The target is a bacterial DM2 domain-containing protein.

Target sequence: MAETKKKTDGLNRPVQPSPELGAVVGTKPLTRAEVVSAMWAYIKKNSLQDPANKRDILADAKLAKVFGKDKVTMFEMNKLISPHLKPVG

Starting binder sequence: SEKEERIAAILERLEGIPQNIFEGIGEEVYDILEEHLGGQPEAILDIMEDFAKAEFKIIDIILDRVEEILRQ

Computed backbone of the complex, before any changes:
């Protein structure tokens, strides 16, 4: 039982990013948690957090295609990226 | 097969659950962290990233378990 919670190969439940999300997180399948890590790394690297309201992310051209808008809260980002993830069967 | 199509449909519905609940919890967590750690904005950001990763890990665990049971 405990062994099924630790995957030795790193493939627990991979997802395929859409082309739009792939521009930010890469085009190869990865886990949903890895998508989050890559997206947050991109946000930090490009300083996209709104300095006037730190709960907000100011989408650049790539992220705007994913989110569908120019400003989002950090809390709604997973909801907005979910349609960009397809299960790998 | 019809069983495989049914399993896929169930998993798709579970993946498609709106994350409004997690969004609301994240807002509450952020408010508490800002009240007590407002002088440490990088720490708050790191915690919120961990929360966002945890949201998806919960979904993956549920999908793995449900799929395992349905394929028995």
């Amino acid at each position: 039982m405990a062994e099924t919670k630790k995957k030795t190969d790193g493939l627990n439940r991979p997802v395929q990013p859409s082309p739009e999300l792939g521009a930010v997180v890469g085009t190869k399948p990865l886990t949903r948690a890895e998508v989050v890590s890559a997206m947050w790394a991109y946000i930090k690297k490009n300083s996209l957090q709104d300095p006037a309201n730190k709960r907000d992310i100011l989408a650049d051209a790539k992220l705007a295609k994913v989110f569908g808008k120019d400003k989002v809260t950090m809390f709604e980002m997973n909801k907005l990226i979910s349609p960009h993830l397809k299960p790998v069967g | 097969s019809e069983k495989e199509e049914r399993i896929a449909a169930i998993l798709e519905r579970l993946e498609g659950i709106p994350q409004n609940i997690f969004e609301g919890i994240g807002e509450e967590v952020y408010d508490i962290l800002e009240e007590h750690l407002g002088g440490q904005p990088e720490a708050i950001l790191d915690i919120m990233e961990d929360f966002a990763k945890a949201e998806f890990k919960i979904i993956d665990i549920i999908l793995d378990r449900v799929e395992e049971i349905l394929r028995q």

Every verdict on binding here, like every structure, comes from a computed prediction of the interface rather than a measurement.

## Candidate 1

Problem: The binder's Lys53, on helix 2, rests against the target's Val36 and hydrogen-bonds to its Ser37. What does valine in place of Lys53 do?

Solution: The swap is predicted to strengthen binding, and this becomes the best design so far. Valine gives up the hydrogen bond but lies against both residues, so a compact nonpolar side chain probably fits here better than a long, charged one.

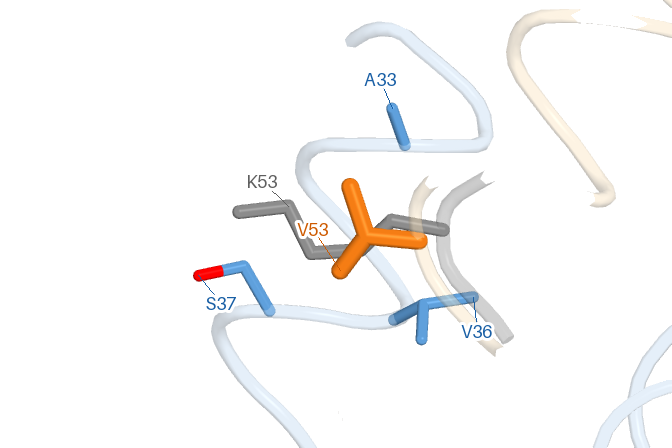
Valine in place of Lys53, with the old side chain gray, the new one orange, and the target's Ala33, Val36 and Ser37 blue. Here and below, any dashes link polar atoms that lie close in one sampled model; the text goes by what most predictions agree on, which may be fewer bonds.

## Candidate 2

Problem: On binder helix 1, Tyr30 lies against the target's Arg55, Met74 and Phe75. How does alanine in place of Tyr30 fare?

Solution: It is predicted to weaken binding sharply, so tyrosine stays. Alanine reaches only the target's Phe75, which suggests that the large ring is needed to cover this patch.

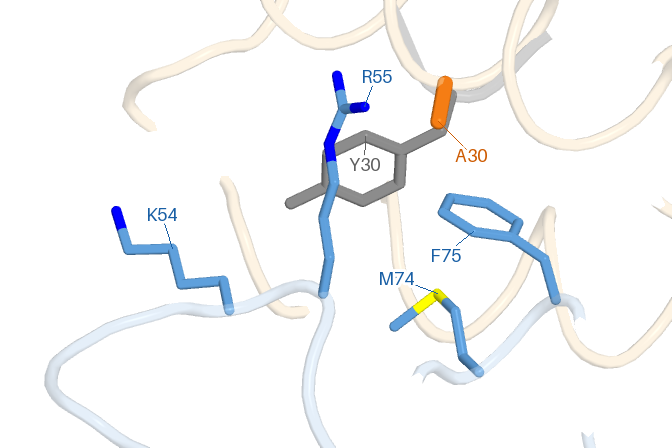
Alanine in place of Tyr30, near the target's Arg55, Met74 and Phe75.

## Candidate 3

Problem: The binder's Glu15 forms a salt bridge with the target's Arg32, and Glu55 hydrogen-bonds to the target's Asn78. What follows from phenylalanine in place of Glu15 and glutamine in place of Glu55?

Solution: The pair is predicted to be deleterious and is dropped. Glutamine preserves the hydrogen bond, while phenylalanine leans on the target's Arg32 without pairing charges. The lost salt bridge may matter, but neither swap is tested alone.

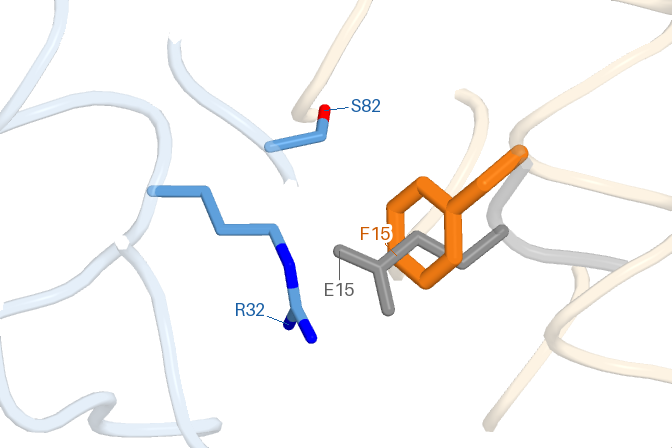
Phenylalanine in place of Glu15, with the target's Arg32 and Ser82.

## Candidate 4

Problem: Phe56, on binder helix 2, touches the target's Arg32, Val36, Asn78 and Ile81. What is the effect of tyrosine in place of Phe56?

Solution: The swap is predicted to be roughly neutral, and phenylalanine remains. Tyrosine gains a hydrogen bond to the backbone of the target's Asn78 and loses touch with Ile81, changes that may cancel.

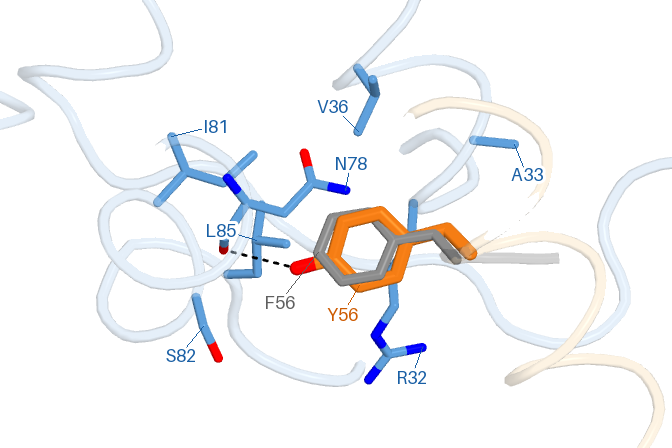
Tyrosine in place of Phe56, among the target's Arg32, Val36, Asn78 and Ile81.

## Candidate 5

Problem: The binder's Glu15 pairs with the target's Arg32, while Leu45, on binder helix 2, meets the target's Trp40, Lys44 and Gln49. What happens with arginine in place of Glu15 and phenylalanine in place of Leu45?

Solution: Together they are predicted to boost binding, and both join Val53 in the best design so far. Phenylalanine keeps leucine's partners and adds the target's Ile43, and the binder's Met48 now reaches the target's Trp40. Arginine rests on the target's Arg32, close to the like charges of that residue and Arg13. Fuller nonpolar packing plausibly outweighs the repulsion, though the credit cannot be divided.

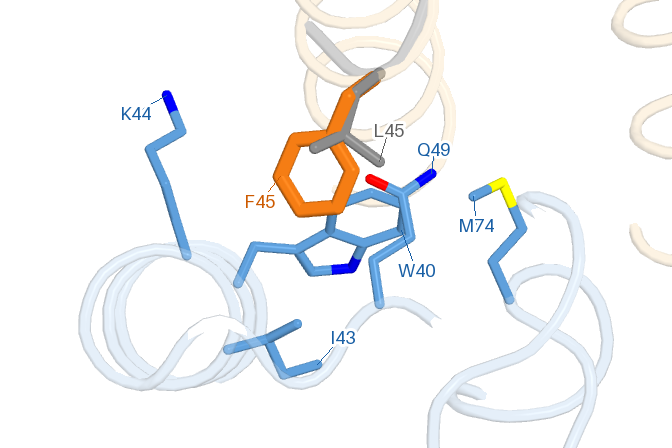
Phenylalanine in place of Leu45, by the target's Trp40, Ile43, Lys44 and Gln49.

## Candidate 6

Problem: The binder's Phe56 now contacts the target's Arg32, Val36 and Asn78. What does alanine in place of Phe56 do?

Solution: Predicted binding hardly changes, and the swap is not adopted. Alanine touches only the target's Arg32, but the binder's Lys57 and Ile61 settle against the target's Leu11, perhaps making up for the missing ring.

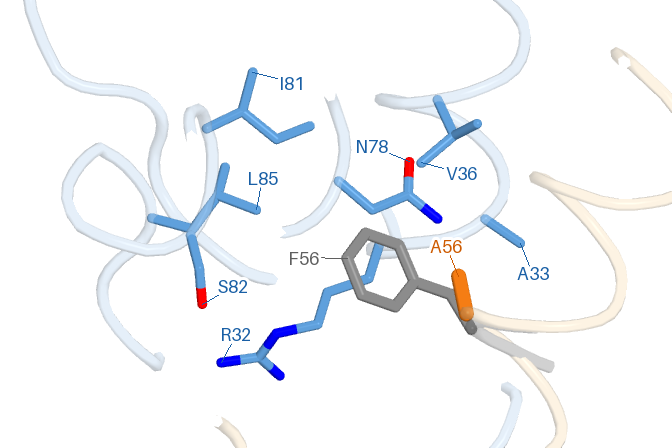
Alanine in place of Phe56, with the target's Arg32, Val36 and Asn78.

## Candidate 7

Problem: The binder's Glu49 lies on the target's Trp40, and Phe56 on the target's Arg32, Val36 and Asn78. How does histidine in place of Glu49 fare alongside alanine in place of Phe56?

Solution: The combination is predicted to be about neutral and is not kept. Histidine stays on the target's Trp40 and hydrogen-bonds to Ser37, while alanine touches the target's Arg32 and Ala33. Again the ring at position 56 appears dispensable.

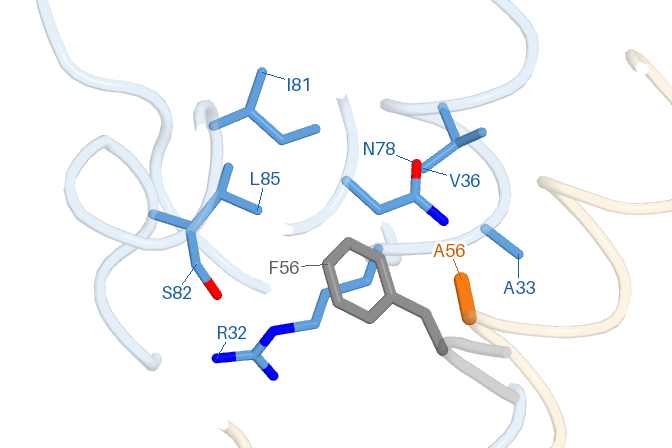
Alanine in place of Phe56, near the target's Arg32, Ala33 and Val36.

## Candidate 8

Problem: Ala52, on binder helix 2, sits against the target's Trp40, and its backbone hydrogen-bonds to the target's Asn78. What comes of tryptophan in place of Ala52?

Solution: It is predicted to diminish binding, so alanine stays. Tryptophan touches the target's Trp40, Met74, Phe75 and Asn78, but the hydrogen bond disappears and the binder's Met48 parts from the target's Phe75. The bulky ring probably disturbs an already close fit.

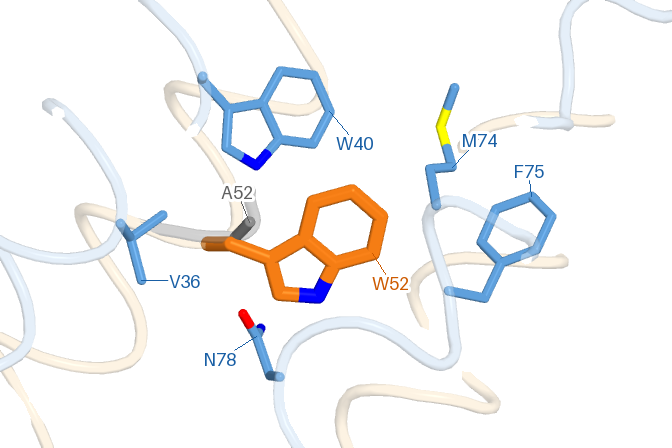
Tryptophan in place of Ala52, among the target's Trp40, Met74, Phe75 and Asn78.

## Candidate 9

Problem: Glu23, on binder helix 1, touches the target's Phe75 and Glu76 and forms a salt bridge with its Lys79. What does isoleucine in place of Glu23 do?

Solution: The predicted effect is essentially neutral, and glutamate is retained. Isoleucine rests against the same residues. Losing attraction to the target's Lys79 may be balanced by ending repulsion from its Glu76.

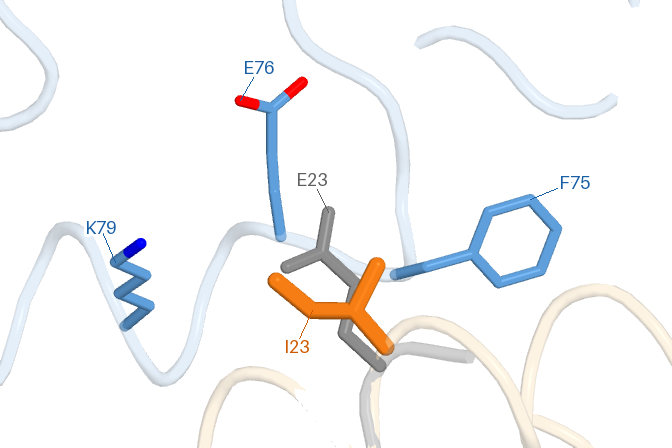
Isoleucine in place of Glu23, beside the target's Phe75, Glu76 and Lys79.

## Candidate 10

Problem: The binder's Glu49 touches the target's Trp40, while Asp60 meets the target's Gly10 and Arg13 and forms a salt bridge with its Arg32. What about valine in place of Glu49 with asparagine in place of Asp60?

Solution: This candidate is predicted to be strongly deleterious and is set aside. Valine still meets the target's Trp40, but asparagine retains only the target's Arg13. Removing a negative charge beside these arginines is a likely cause, although valine may contribute.

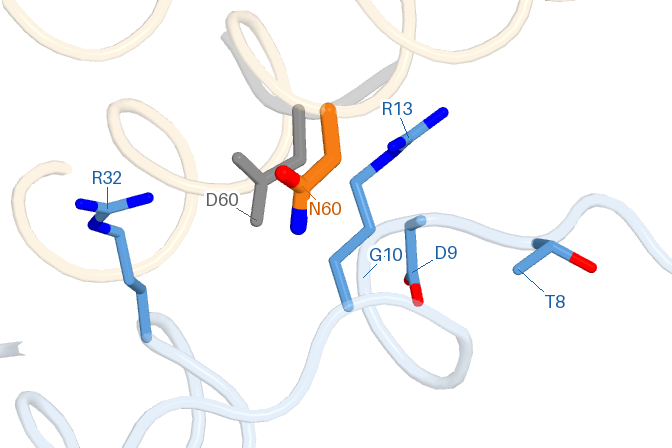
Asparagine in place of Asp60, near the target's Gly10, Arg13 and Arg32.

## Candidate 11

Problem: The binder's Phe45 nestles among the target's Trp40, Ile43, Lys44 and Gln49. How does asparagine in place of Phe45 fare?

Solution: Binding is predicted to weaken greatly, so phenylalanine stays. Asparagine touches the target's Trp40 and hydrogen-bonds to Gln49, but loses Ile43 and Lys44. The binder's Met48 and Ala52 also leave the target's Trp40. A small polar group apparently cannot hold this nonpolar cluster together.

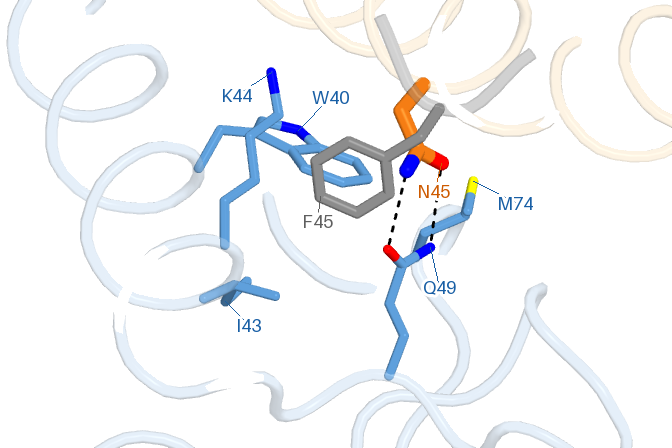
Asparagine in place of Phe45, with the target's Trp40, Ile43, Lys44 and Gln49.

## Candidate 12

Problem: On binder helix 1, Leu11 grazes the target's Arg13, and Arg15 leans on the target's Arg32. What follows from tryptophan in place of Leu11 and aspartate in place of Arg15?

Solution: The swaps are predicted to diminish binding, and neither is kept. Tryptophan now meets the target's Arg32, while aspartate only brushes the target's Ser82. Aspartate may be too short to form the salt bridge that glutamate makes here, but its effect is not isolated.

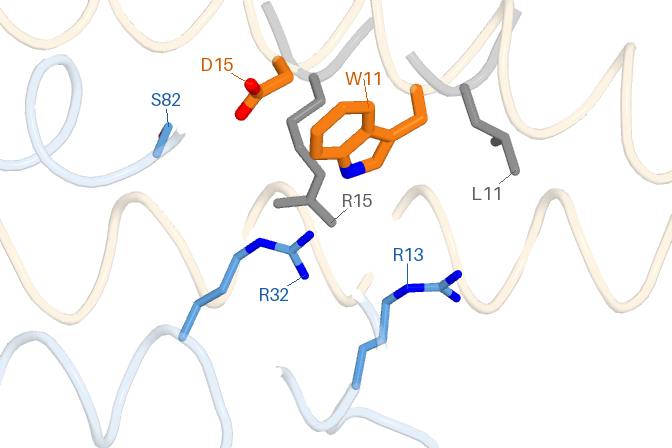
Tryptophan in place of Leu11 and aspartate in place of Arg15, with the target's Arg13, Arg32 and Ser82.

## Candidate 13

Problem: The binder's Glu49 and Ile61 touch the target's Trp40 and Thr8, respectively. What happens with lysine in place of Glu49 and arginine in place of Ile61?

Solution: Predicted to weaken binding, the pair is dropped. Lysine lies along the target's Ser37 and Trp40, while arginine finds no lasting partner. Added positive charge may be unwelcome on a target face rich in lysine and arginine.

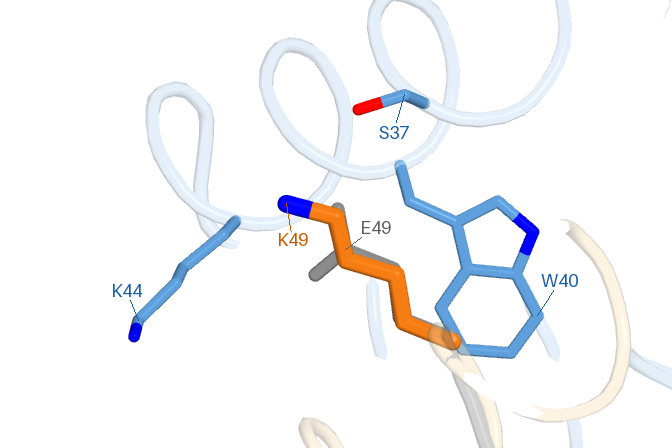
Lysine in place of Glu49, near the target's Ser37, Trp40 and Lys44.

## Candidate 14

Problem: The binder's Glu23 and Glu27 both touch the target's Phe75, and Glu23 also meets the target's Glu76 and pairs with its Lys79. What do phenylalanine in place of Glu23 and aspartate in place of Glu27 do?

Solution: They are predicted to be deleterious and are not adopted. Both still touch the target's Phe75. The salt bridge to the target's Lys79 is lost, but aspartate gains one to its Arg55. Since isoleucine at position 23 sheds the same bridge harmlessly, the contacts offer no clear explanation.

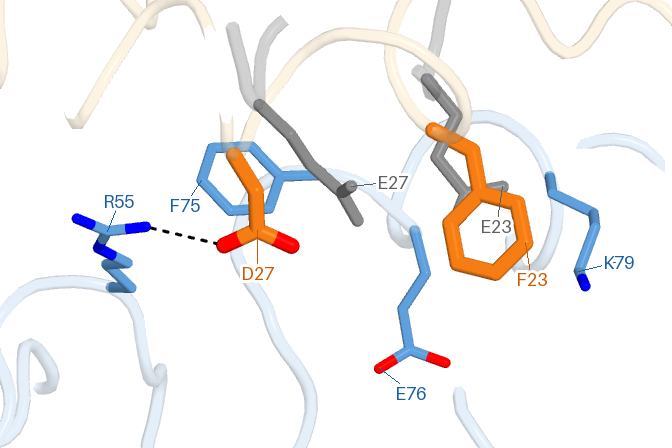
Phenylalanine in place of Glu23 and aspartate in place of Glu27, with the target's Arg55, Phe75, Glu76 and Lys79.

## Candidate 15

Problem: Gln19, on binder helix 1, hydrogen-bonds to the target's Ser82. What is the effect of leucine in place of Gln19?

Solution: The swap is predicted to diminish binding, and glutamine stays. Leucine makes no stable contact with the target, suggesting that this position benefits from a polar tip able to reach the serine.

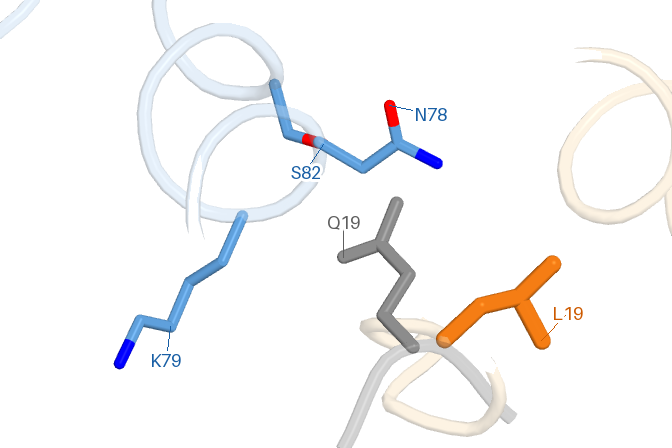
Leucine in place of Gln19, with the target's Asn78, Lys79 and Ser82.

## Candidate 16

Problem: The binder's Phe45 contacts the target's Trp40, Ile43, Lys44 and Gln49, whereas the binder's Glu68 has no regular partner. How does tyrosine in place of both Phe45 and Glu68 fare?

Solution: This is predicted to weaken binding, so neither swap is kept. The binder's Tyr45 trades the target's Ile43 for Met74, its Met48 leaves the target's Trp40, and its Tyr68 remains unengaged. The added hydroxyl at position 45 may unsettle the cluster, though the other swap cannot be excluded.

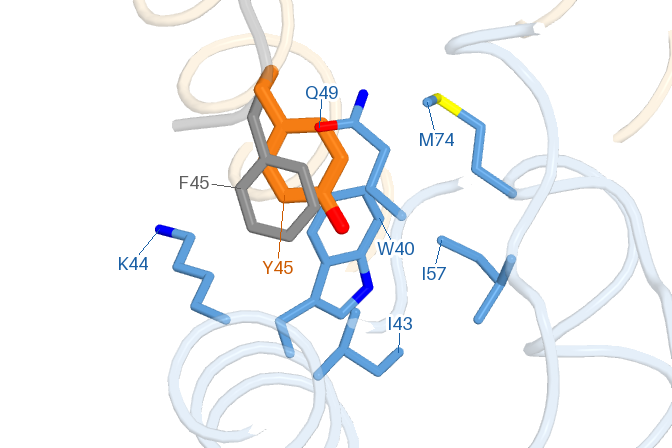
Tyrosine in place of Phe45, among the target's Trp40, Ile43, Lys44, Gln49 and Met74.

## Candidate 17

Problem: The binder's Arg15 rests on the target's Arg32, and Met48 on the target's Trp40, Met74 and Phe75. What comes of tryptophan in place of Arg15 and phenylalanine in place of Met48?

Solution: The pair is predicted to diminish binding severely and is discarded. Tryptophan spreads over the target's Val15, Arg32, Leu85 and Pro87, and phenylalanine keeps methionine's partners. These contacts do not explain the loss, though rigid rings might strain the fit.

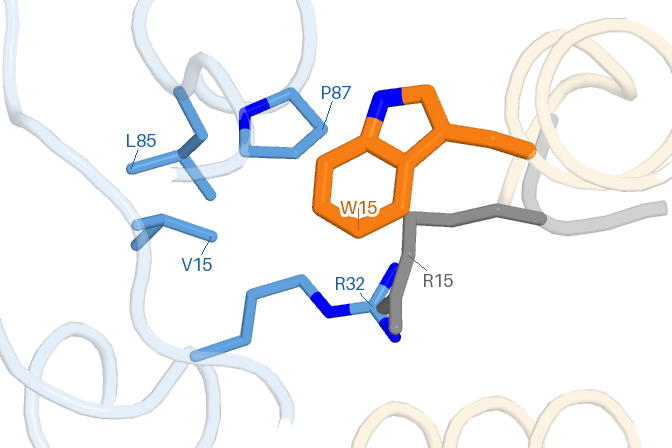
Tryptophan in place of Arg15, with the old binder laid onto the new pose, near the target's Val15, Arg32, Leu85 and Pro87.

## Candidate 18

Problem: The binder's Gln19 hydrogen-bonds to the target's Ser82, while the binder's Glu34 makes no persistent contact. What do phenylalanine in place of Gln19 and aspartate in place of Glu34 do?

Solution: They are predicted to be deleterious and are left out. Neither new residue holds on to the target. As with leucine at position 19, the missing hydrogen bond is a plausible cause.

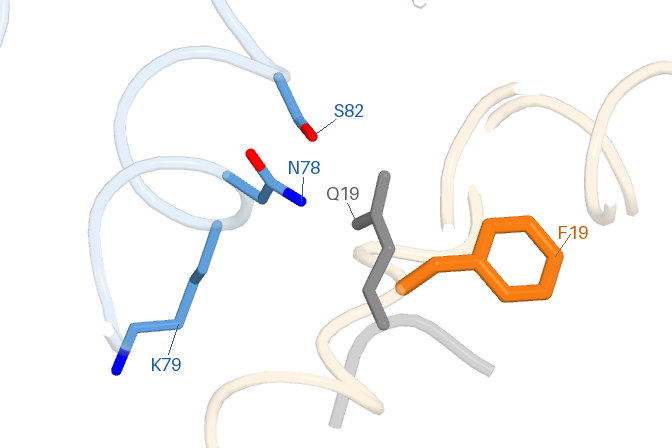
Phenylalanine in place of Gln19, with the target's Asn78, Lys79 and Ser82.

## What the target wants

The best design overall is candidate 5, with arginine in place of Glu15, phenylalanine in place of Leu45 and valine in place of Lys53.

Final sequence: SEKEERIAAILERLRGIPQNIFEGIGEEVYDILEEHLGGQPEAIFDIMEDFAVAEFKIIDIILDRVEEILRQ

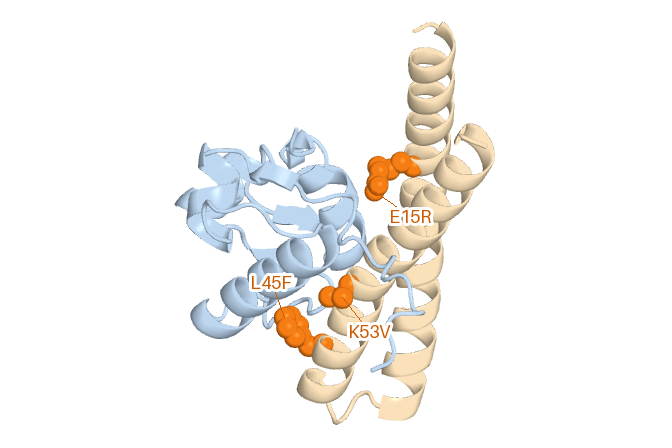
The whole final complex, with the target pale blue, the binder pale orange and the side chains that differ from the start as orange spheres.

The predictions favor a binder that covers the target's Trp40, Met74 and Phe75 with closely fitting, largely nonpolar side chains. The clearest cases are the binder's aromatic Tyr30 and Phe45, supported by a small Ala52 and, nearby, a compact Val53. They also favor a hydrogen-bonding glutamine at position 19. Paired swaps suggest, less firmly, keeping the binder's flexible Met48 and its acidic Asp60, which faces the target's Arg13 and Arg32.

Binder positions 23 and 56 tolerate the single swaps tried, and arginine's own contribution at position 15 is unresolved. The predictions argue against shrinking the rings at 30 and 45, crowding position 52, making position 19 nonpolar, or adding positive charge at 49 and 61 together.